Client: The target is a beta/gamma crystallin 'Greek key' domain-containing protein from Bacillales.

Target sequence: MIYNHLGYDLDVRASVNTFYEHINGDGHKYTLLSGESQEYVGDWWNDRISSVRVGPKTLVILFEHRGFKGRIKYLENLGDTPQLFNIHQGWSNDKISSIVTYRLC

Starting nanobody sequence: DVQLVESGGGLVQAGGSLRLSCAASGFTFMVLLDYWGRQAPGKGREWVSGINLRGTHIAYAKSVKGRFTISRDNAKNTLYLQMNNLKPEDTALYYCARIYRLRGLEAYWGQGTQVTVSS

Predicted structure:
């Protein structure tokens, strides 16, 4: 079976990932479907992401610099419901510039 | 126990092609994702391309998109990177990495294979 990250199943989204300005899913937000990526999160979002709600069966890879460069943080959700991760501790506190997401199943 | 062994690097002229292989062994755990990264002399690491276990989701860095192709052969437990139209800026140590789950999320990196592109 081949999955297309932009809607292989025409009327059903496979998994939605939500990126938040503040910890605990607070503040401004935007979404990516699992399988989508951003070589640059954009000027407003650059260095602003503080929490991520990872959709079911999804691996989110966070990069320090645009173009998938720099330090890497992995957020993994093997479950059937979205899971929230605060990324405010360590190097990733407001340092995310690029993102890759993968559907695991 | 776990091992990733890269091969296929070497010296090539600009415009040329190389195919890298990454043979995996000892992973008796749930594998989530494999990827290629590279590190040029005196520079930080750069993510180049990744592929999920089923091969259904693939991503590339903009600098290599259209020139490089990642693939996998699960029967041989091997990851590939076909590199076409090579440029001097592609010169780097190329390494593969495997993301898997044991008790939590783990990542393992190979030692790498050197690619040198002459002008």
């Amino acid at each position: 079976m081949i999955y297309n990250h932009l809607g292989y199943d025409l009327d059903v989204r496979a998994s939605v990932n939500t990126f938040y300005e503040h910890i605990n899913g607070d503040g401004h937000k935007y979404t990516l479907l699992s399988g989508e990526s951003q070589e640059y999160v954009g000027d407003w979002w650059n260095d602003r992401i503080s929490s991520v709600r990872v959709g079911p069966k999804t691996l989110v890879i966070l990069f320090e610099h645009r173009g998938f460069k720099g330090r890497i943080k992995y957020l993994e959700n093997l479950g059937d419901t979205p899971q929230l991760f605060n990324i405010h501790q360590g190097w990733s506190n407001d340092k995310i510039s690029s993102i890759v997401t993968y559907r695991l199943c | 126990d776990v091992q990733l062994v890269e091969s296929g690097g070497g010296l090539v002229q600009a415009g040329g092609s190389l195919r890298l292989s990454c043979a995996a062994s000892g992973f008796t755990f749930m594998v989530l994702l494999d990827y290629w990264g590279r590190q040029a002399p005196g520079k930080g690491r750069e993510w180049v391309s990744g592929i999920n276990l089923r091969g259904t989701h693939i991503a590339y860095a903009k600098s290599v998109k259209g020139r490089f192709t990642i693939s996998r052969d699960n029967a041989k437990n091997t990851l590939y990177l076909q590199m076409n139209n090579l440029k001097p800026e592609d010169t780097a140590l190329y390494y593969c990495a495997r993301i898997y789950r044991l008790r939590g999320l783990e990542a393992y990196w190979g030692q790498g294979t050197q690619v040198t592109v002459s002008s």

Consultant: The structures and binding effects here are all computed, and would need confirming by experiment.

Client: In the first round, does changing Asn52 to Ser make the binder stick better to the target?

Consultant: No, predicted binding stays roughly where it was. Asn52, in the binder's CDR2 loop, hydrogen-bonds to the backbone of target Arg103, while the shorter Ser only grazes that residue. The bond seems dispensable. The starting design remains the incumbent, the best so far, on which the next round builds.

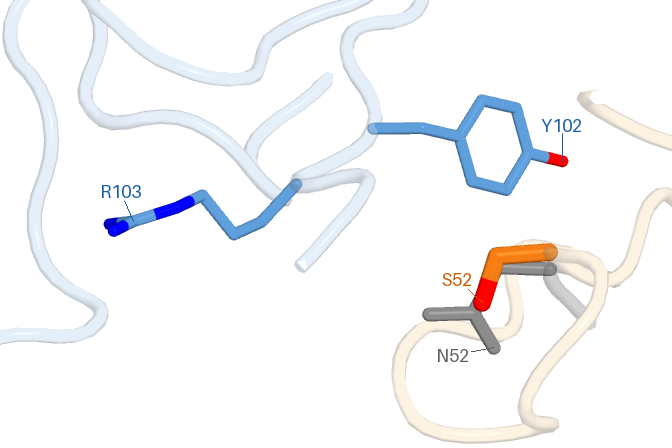
Binder Asn52 to Ser, with the old side chain gray, the new one orange, and target Tyr102 and Arg103 blue. These views use one predicted model apiece and draw its polar contacts as dashes; the text counts only contacts that most of the models share.

Client: Do Gly50 to Leu and Ala107 to Ser give better affinity than the incumbent has?

Consultant: No, poorer predicted affinity. Gly50 in CDR2 hydrogen-bonds through its backbone to target Tyr102, and Ala107 in CDR3 brushes target Tyr74. The variant has no reliably modelled pose. Leucine may crowd a space that suits glycine, but either replacement could be responsible.

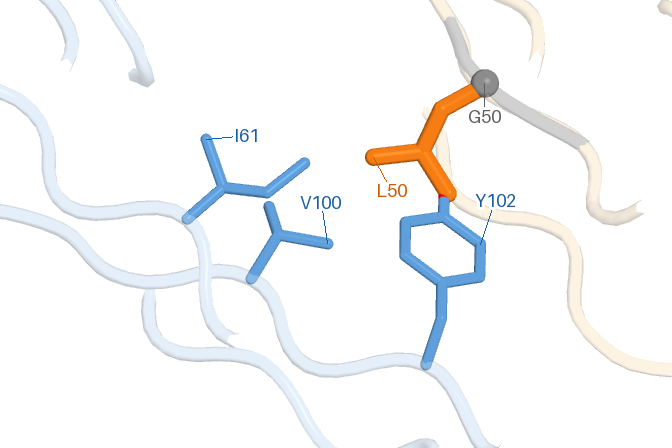
Binder Gly50 to Leu, laid onto the earlier pose, near target Ile61, Val100 and Tyr102.

Client: Would Tyr35 to Ala make the binder better?

Consultant: Probably not; the prediction looks unchanged, and the incumbent stays. This CDR1 position gives up its hydrogen bond to target Tyr74, and binder His57 stops resting against target Tyr102. The contacts don't explain why those losses cost so little.

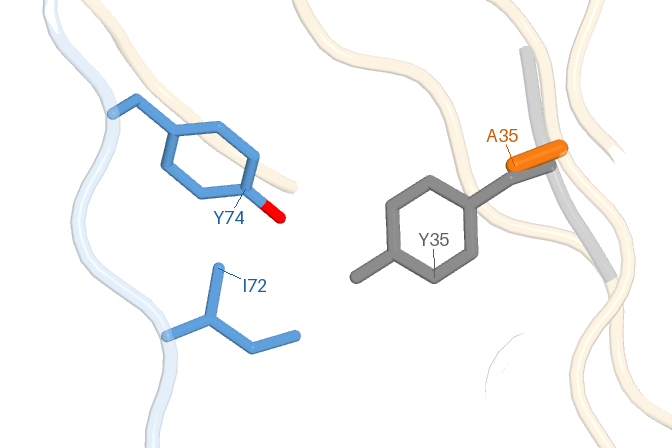
Binder Tyr35 to Ala, beside target Ile72 and Tyr74.

Client: Does pairing Leu32 to Met with Ala59 to Tyr improve binding, or is it a liability?

Consultant: It's a predicted liability. Leu32 in CDR1 lies against target Glu76 and Leu104, while Ala59 in CDR2 skims target Val100 and Tyr102. The variant's placement is uncertain. The bulky tyrosine or the more flexible methionine might fit poorly, but their effects can't be separated.

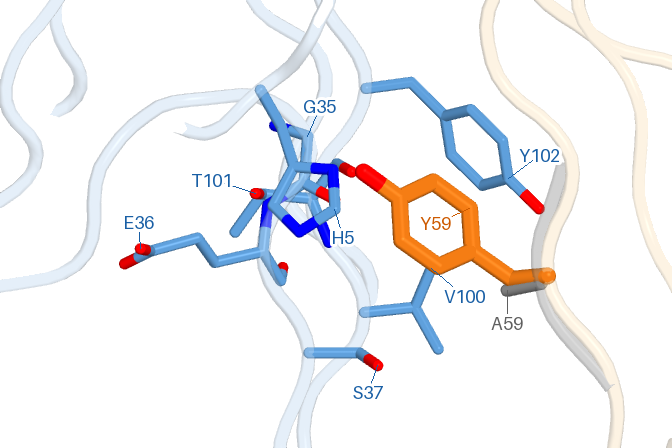
Binder Ala59 to Tyr, laid onto the earlier pose, with target residues including Val100 and Tyr102.

Client: Does Ile99 to Val weaken or strengthen binding?

Consultant: It strengthens predicted binding, so Val99 joins the incumbent. Both side chains at this CDR3 position sit against target Tyr74, but with valine, binder Ala107 settles against that ring too. Trimming one carbon may let the loop fit more closely while staying hydrophobic.

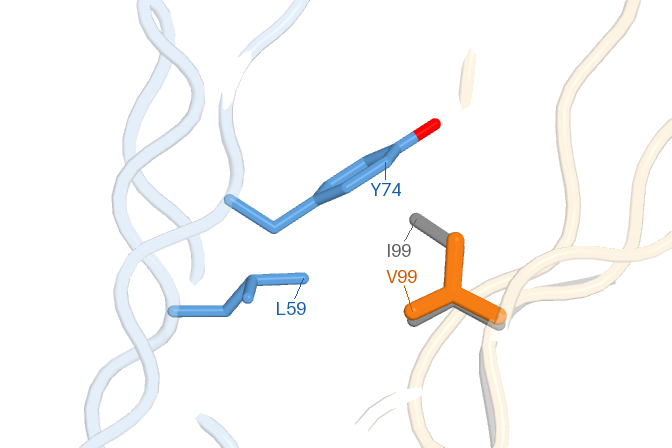
Binder Ile99 to Val, beside target Leu59 and Tyr74.

Client: Suppose someone changes Leu32 to Asn. Is that an upgrade for binding?

Consultant: No, a predicted downgrade. Asn forms a hydrogen bond to target Glu76 but gives up leucine's packing against Glu76 and target Leu104. The polar bond apparently fails to repay the lost nonpolar contact.

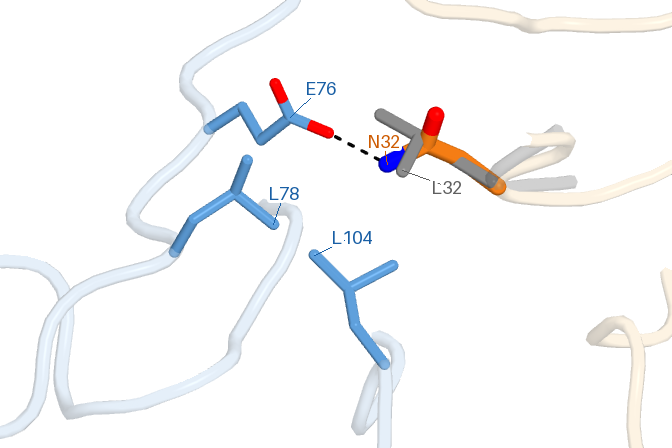
Binder Leu32 to Asn, near target Glu76, Leu78 and Leu104.

Client: Does Tyr35 to Phe make the binder stick better?

Consultant: No, it makes predicted binding far worse. Phe lacks the hydroxyl that bonds to target Tyr74, and no dependable pose emerges. Yet alanine loses that bond without evident cost, so the bond alone is no explanation. Perhaps the ring is unfavorable without its polar tip, or Val99 changes what this position tolerates.

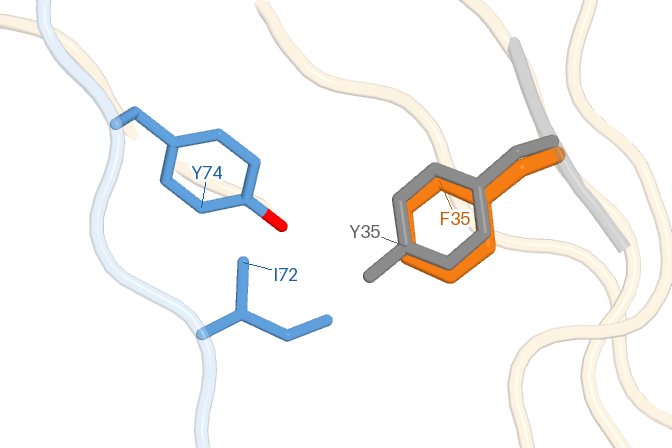
Binder Tyr35 to Phe, beside target Ile72 and Tyr74.

Client: Do Leu33 to Val and Leu102 to Arg give the binder better affinity than the incumbent has?

Consultant: Yes, better computed affinity, and both carry forward. Val33 in CDR1 keeps leucine's hydrophobic contacts with target Leu59 and Tyr102. Binder position 102, in CDR3, has no lasting target contact before or after. Elsewhere, binder Thr56 gains a hydrogen bond to the backbone of target Cys105. That suggests a small repositioning, though neither replacement can take the credit alone.

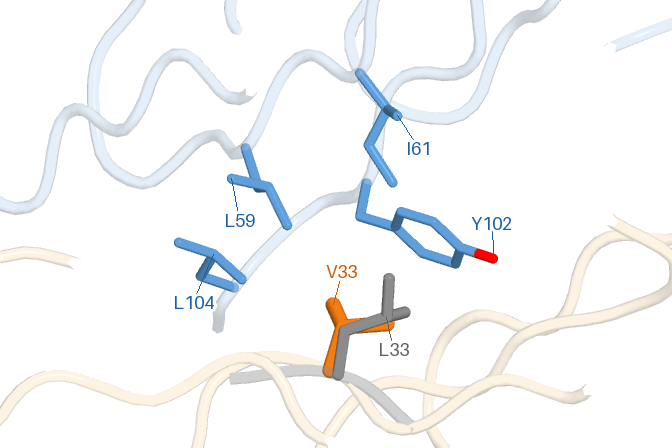
Binder Leu33 to Val, among target Leu59, Ile61, Tyr102 and Leu104.

Client: Would His57 to Phe make the binder better?

Consultant: Probably not; it looks worse in the prediction. His57 in CDR2 rests on target Gly35 and Tyr102, whereas Phe leans on target Arg103, and binder Thr56 loses its bond to target Cys105. Histidine's smaller, polar ring may seat this loop better.

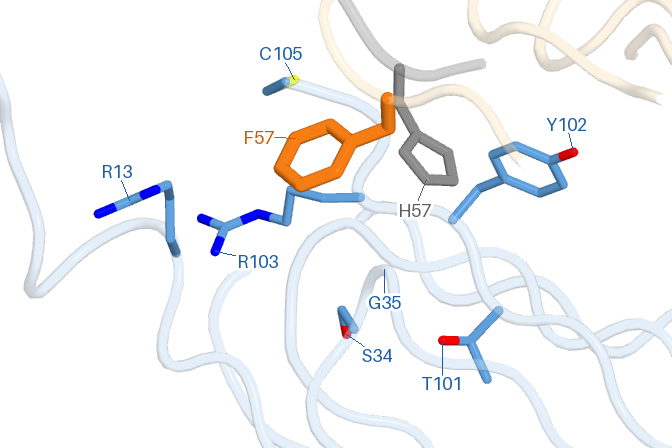
Binder His57 to Phe, with target residues including Gly35, Tyr102, Arg103 and Cys105.

Client: Does Leu32 to Asp improve binding, or is it a liability?

Consultant: It's a large predicted liability. Asp still touches target Leu104 but puts a negative charge beside target Glu76, which probably repels it. Binder Met30 also loses contact with target Leu78, and the bond from binder Thr56 to target Cys105 disappears.

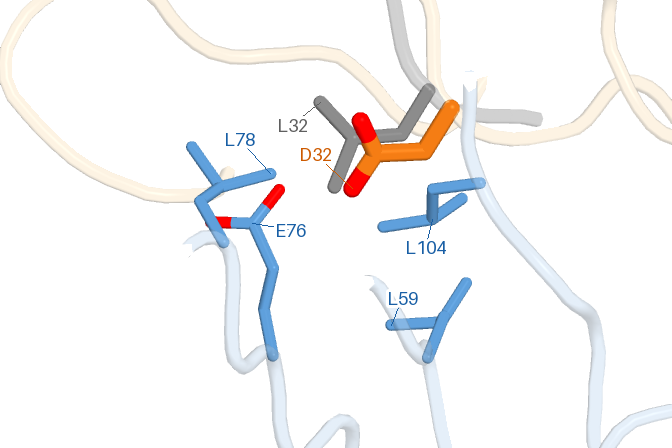
Binder Leu32 to Asp, near target Leu59, Glu76, Leu78 and Leu104.

Client: Does Leu32 to Val weaken or strengthen binding?

Consultant: It greatly weakens predicted binding. Leucine reaches target Glu76 and Leu104, while the valine variant can't be placed with confidence. Being hydrophobic seems insufficient here: valine is shorter and branches nearer the backbone, so it may not fill the same space.

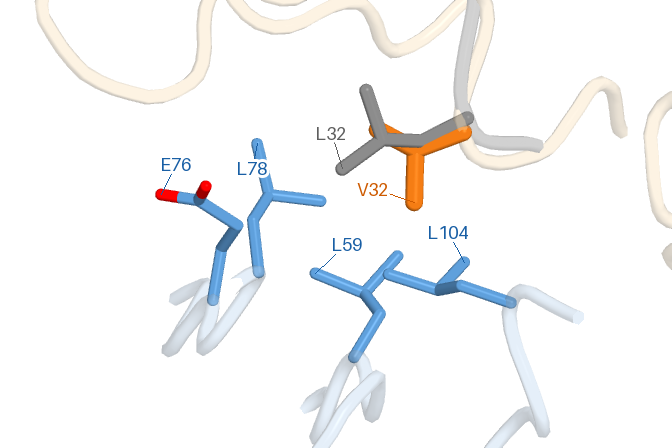
Binder Leu32 to Val, laid onto the earlier pose, near target Leu59, Glu76, Leu78 and Leu104.

Client: Suppose someone combines Val33 to Ala with Ile51 to Pro. Is that an upgrade?

Consultant: No, a steep predicted downgrade. Val33 nestles against target Leu59 and Tyr102, and Ile51 in CDR2 only grazes the latter. The new contacts are uncertain. Alanine could leave a hydrophobic gap, proline could distort the backbone, or both.

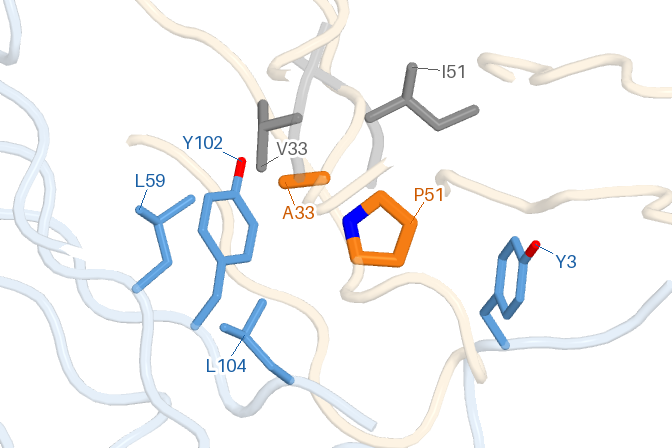
Binder Val33 to Ala and Ile51 to Pro, with target Tyr3, Leu59, Tyr102 and Leu104.

Client: Do Arg101 to Gly and Ala107 to Arg make the binder stick better?

Consultant: No, binding is expected to be far worse. In the incumbent's CDR3, Arg101 forms a salt bridge with target Glu76 and Ala107 lies against target Tyr74. The variant has no trustworthy pose. Losing the charge pair and forcing a long side chain into alanine's space are both plausible causes.

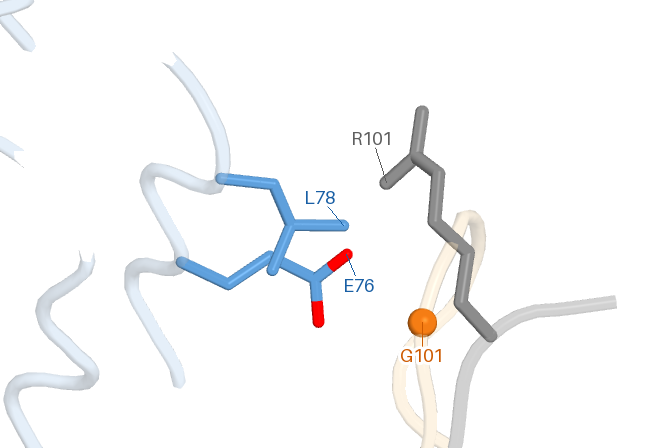
Binder Arg101 to Gly, beside target Glu76 and Leu78.

Client: Do Gly50 to Asn and Thr56 to Lys give better affinity than the incumbent has?

Consultant: No, much poorer predicted affinity. These CDR2 positions hydrogen-bond to target Tyr102 and Cys105 respectively, and the variant's arrangement is unresolved. Asn may crowd the glycine site, while lysine may be too long to reproduce threonine's bond.

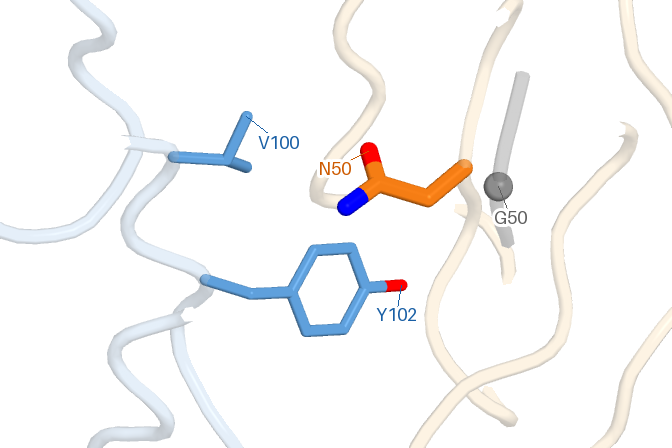
Binder Gly50 to Asn, near target Val100 and Tyr102.

Client: Would Gly50 to Tyr with Arg101 to Ser make the binder better?

Consultant: Probably not; the modelled result looks far worse. A large ring replaces glycine next to target Tyr102, and serine can't supply the salt bridge to target Glu76. No convincing pose emerges. Crowding at binder position 50 would again fit, but its replacements each come with a second change.

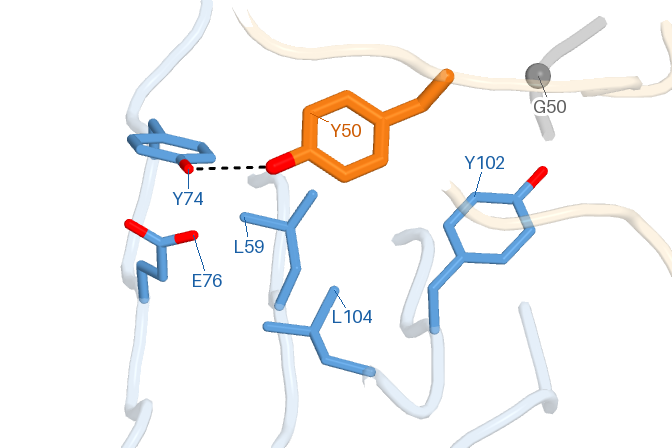
Binder Gly50 to Tyr, with target residues including Leu59, Tyr74 and Tyr102.

Client: Does pairing Met30 to Arg with Val33 to Leu improve binding, or is it a liability?

Consultant: It's a computed liability. Arg30 in CDR1 keeps methionine's contact with target Leu78, and Leu33 still meets target Leu59 and Tyr102. The losses lie in the binder's CDR2: Thr56 releases target Cys105, and His57 leaves target Gly35 and Tyr102. The Thr56 bond arrives with Val33 and departs with it here, hinting that valine helps, though neither round isolates it.

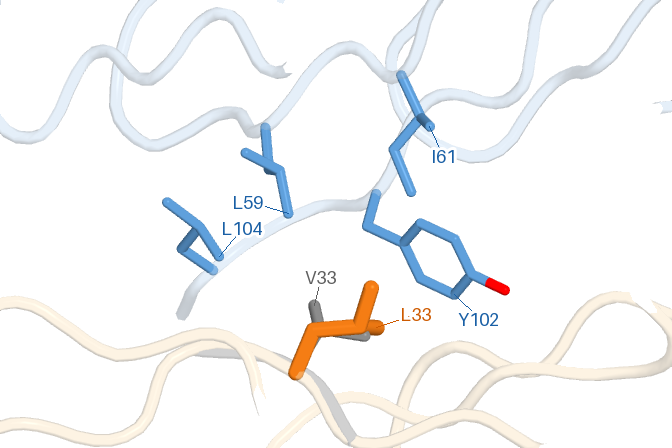
Binder Val33 to Leu, among target Leu59, Ile61, Tyr102 and Leu104.

Client: Does Ile58 to Thr weaken or strengthen binding?

Consultant: It strengthens modelled binding, and Thr58 enters the incumbent. Neither residue at this CDR2 position steadily touches the target, so the effect is probably indirect. Binder Trp47 and His57 gain hydrogen bonds to target Tyr102 and Arg103 respectively. Meanwhile, target Tyr102 loses its bond to binder Gly50 and its contact with binder Ala59, and binder Lys62 stops packing against target Glu39. The exchange appears favorable overall.

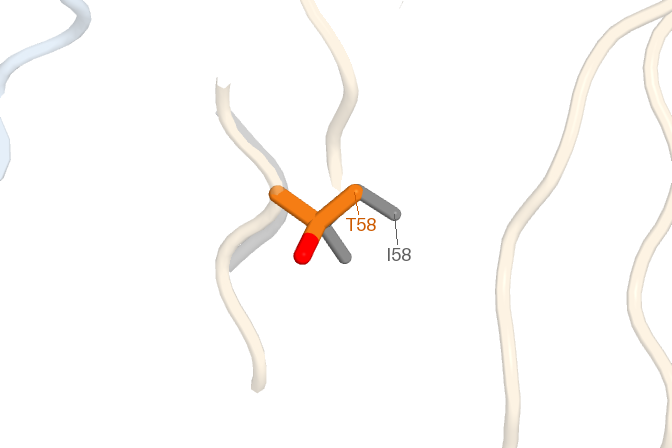
Binder Ile58 to Thr, with no target residue close enough to be drawn.

Client: Suppose someone changes Leu105 to Ile. Is that an upgrade?

Consultant: No, the prediction is more of a wash, so leucine stays. Both isomers at this CDR3 position lie against target Tyr74 and Glu76. Binder Lys62 regains its packing with target Glu39, while contacts lapse between binder Leu32 and target Leu78, binder Val99 and target Leu59, and the hydrogen bond from binder His57 to target Arg103 goes too. These shifts seem to matter little together.

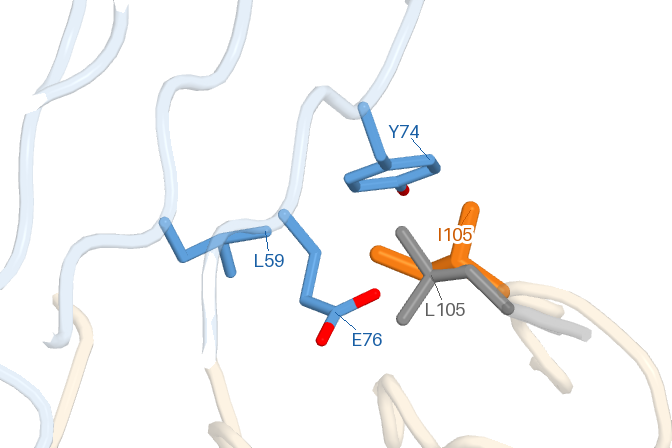
Binder Leu105 to Ile, near target Leu59, Tyr74 and Glu76.

Client: Which design ranks best overall?

Consultant: The one carrying Leu33 to Val, Ile58 to Thr, Ile99 to Val and Leu102 to Arg. Its predicted binding is far better than the starting design's, and its interface is modelled with confidence.

Its sequence is: DVQLVESGGGLVQAGGSLRLSCAASGFTFMVLVDYWGRQAPGKGREWVSGINLRGTHTAYAKSVKGRFTISRDNAKNTLYLQMNNLKPEDTALYYCARVYRRRGLEAYWGQGTQVTVSS

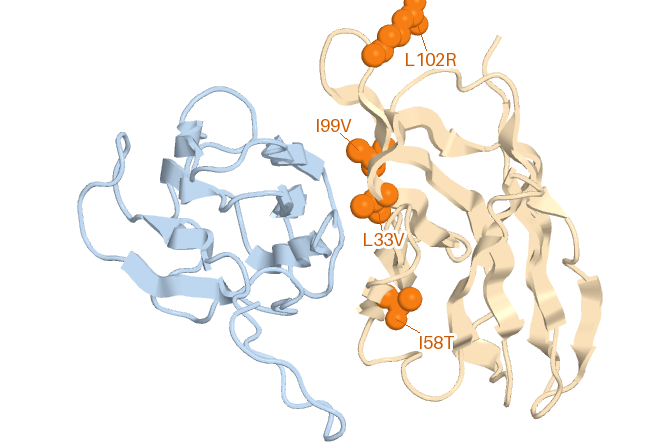
The whole final complex, with the target pale blue, the binder pale orange, and side chains that differ from the start as orange spheres.

Client: What does this target want from a binder?

Consultant: The predictions favor closely fitted hydrophobic side chains across the target's strands, around Leu59, Tyr74, Glu76 and Tyr102. On the binder, that means leucine at 32, valine over isoleucine at 99, leucine or isoleucine at 105, and possibly valine at 33 and alanine at 107.

Around that core, they favor binder His57 over Phe, and Thr58 over Ile despite its lack of steady contact. Binder Arg101 offers a complementary charge near target Glu76, and binder Thr56 bonds to the target's backbone, though neither is varied alone. The binder's framework contributes too, with Trp47 against target Phe63, Phe68 and Val100, but no replacement tests it. Binder position 52 tolerates serine.

The predictions argue against Asn, Val or Asp at binder position 32, and against Phe at 35, even though Ala is tolerated there. On the weaker evidence of paired replacements, they also favor keeping glycine at 50 and avoiding proline at 51 and bulky side chains at 59 and 107.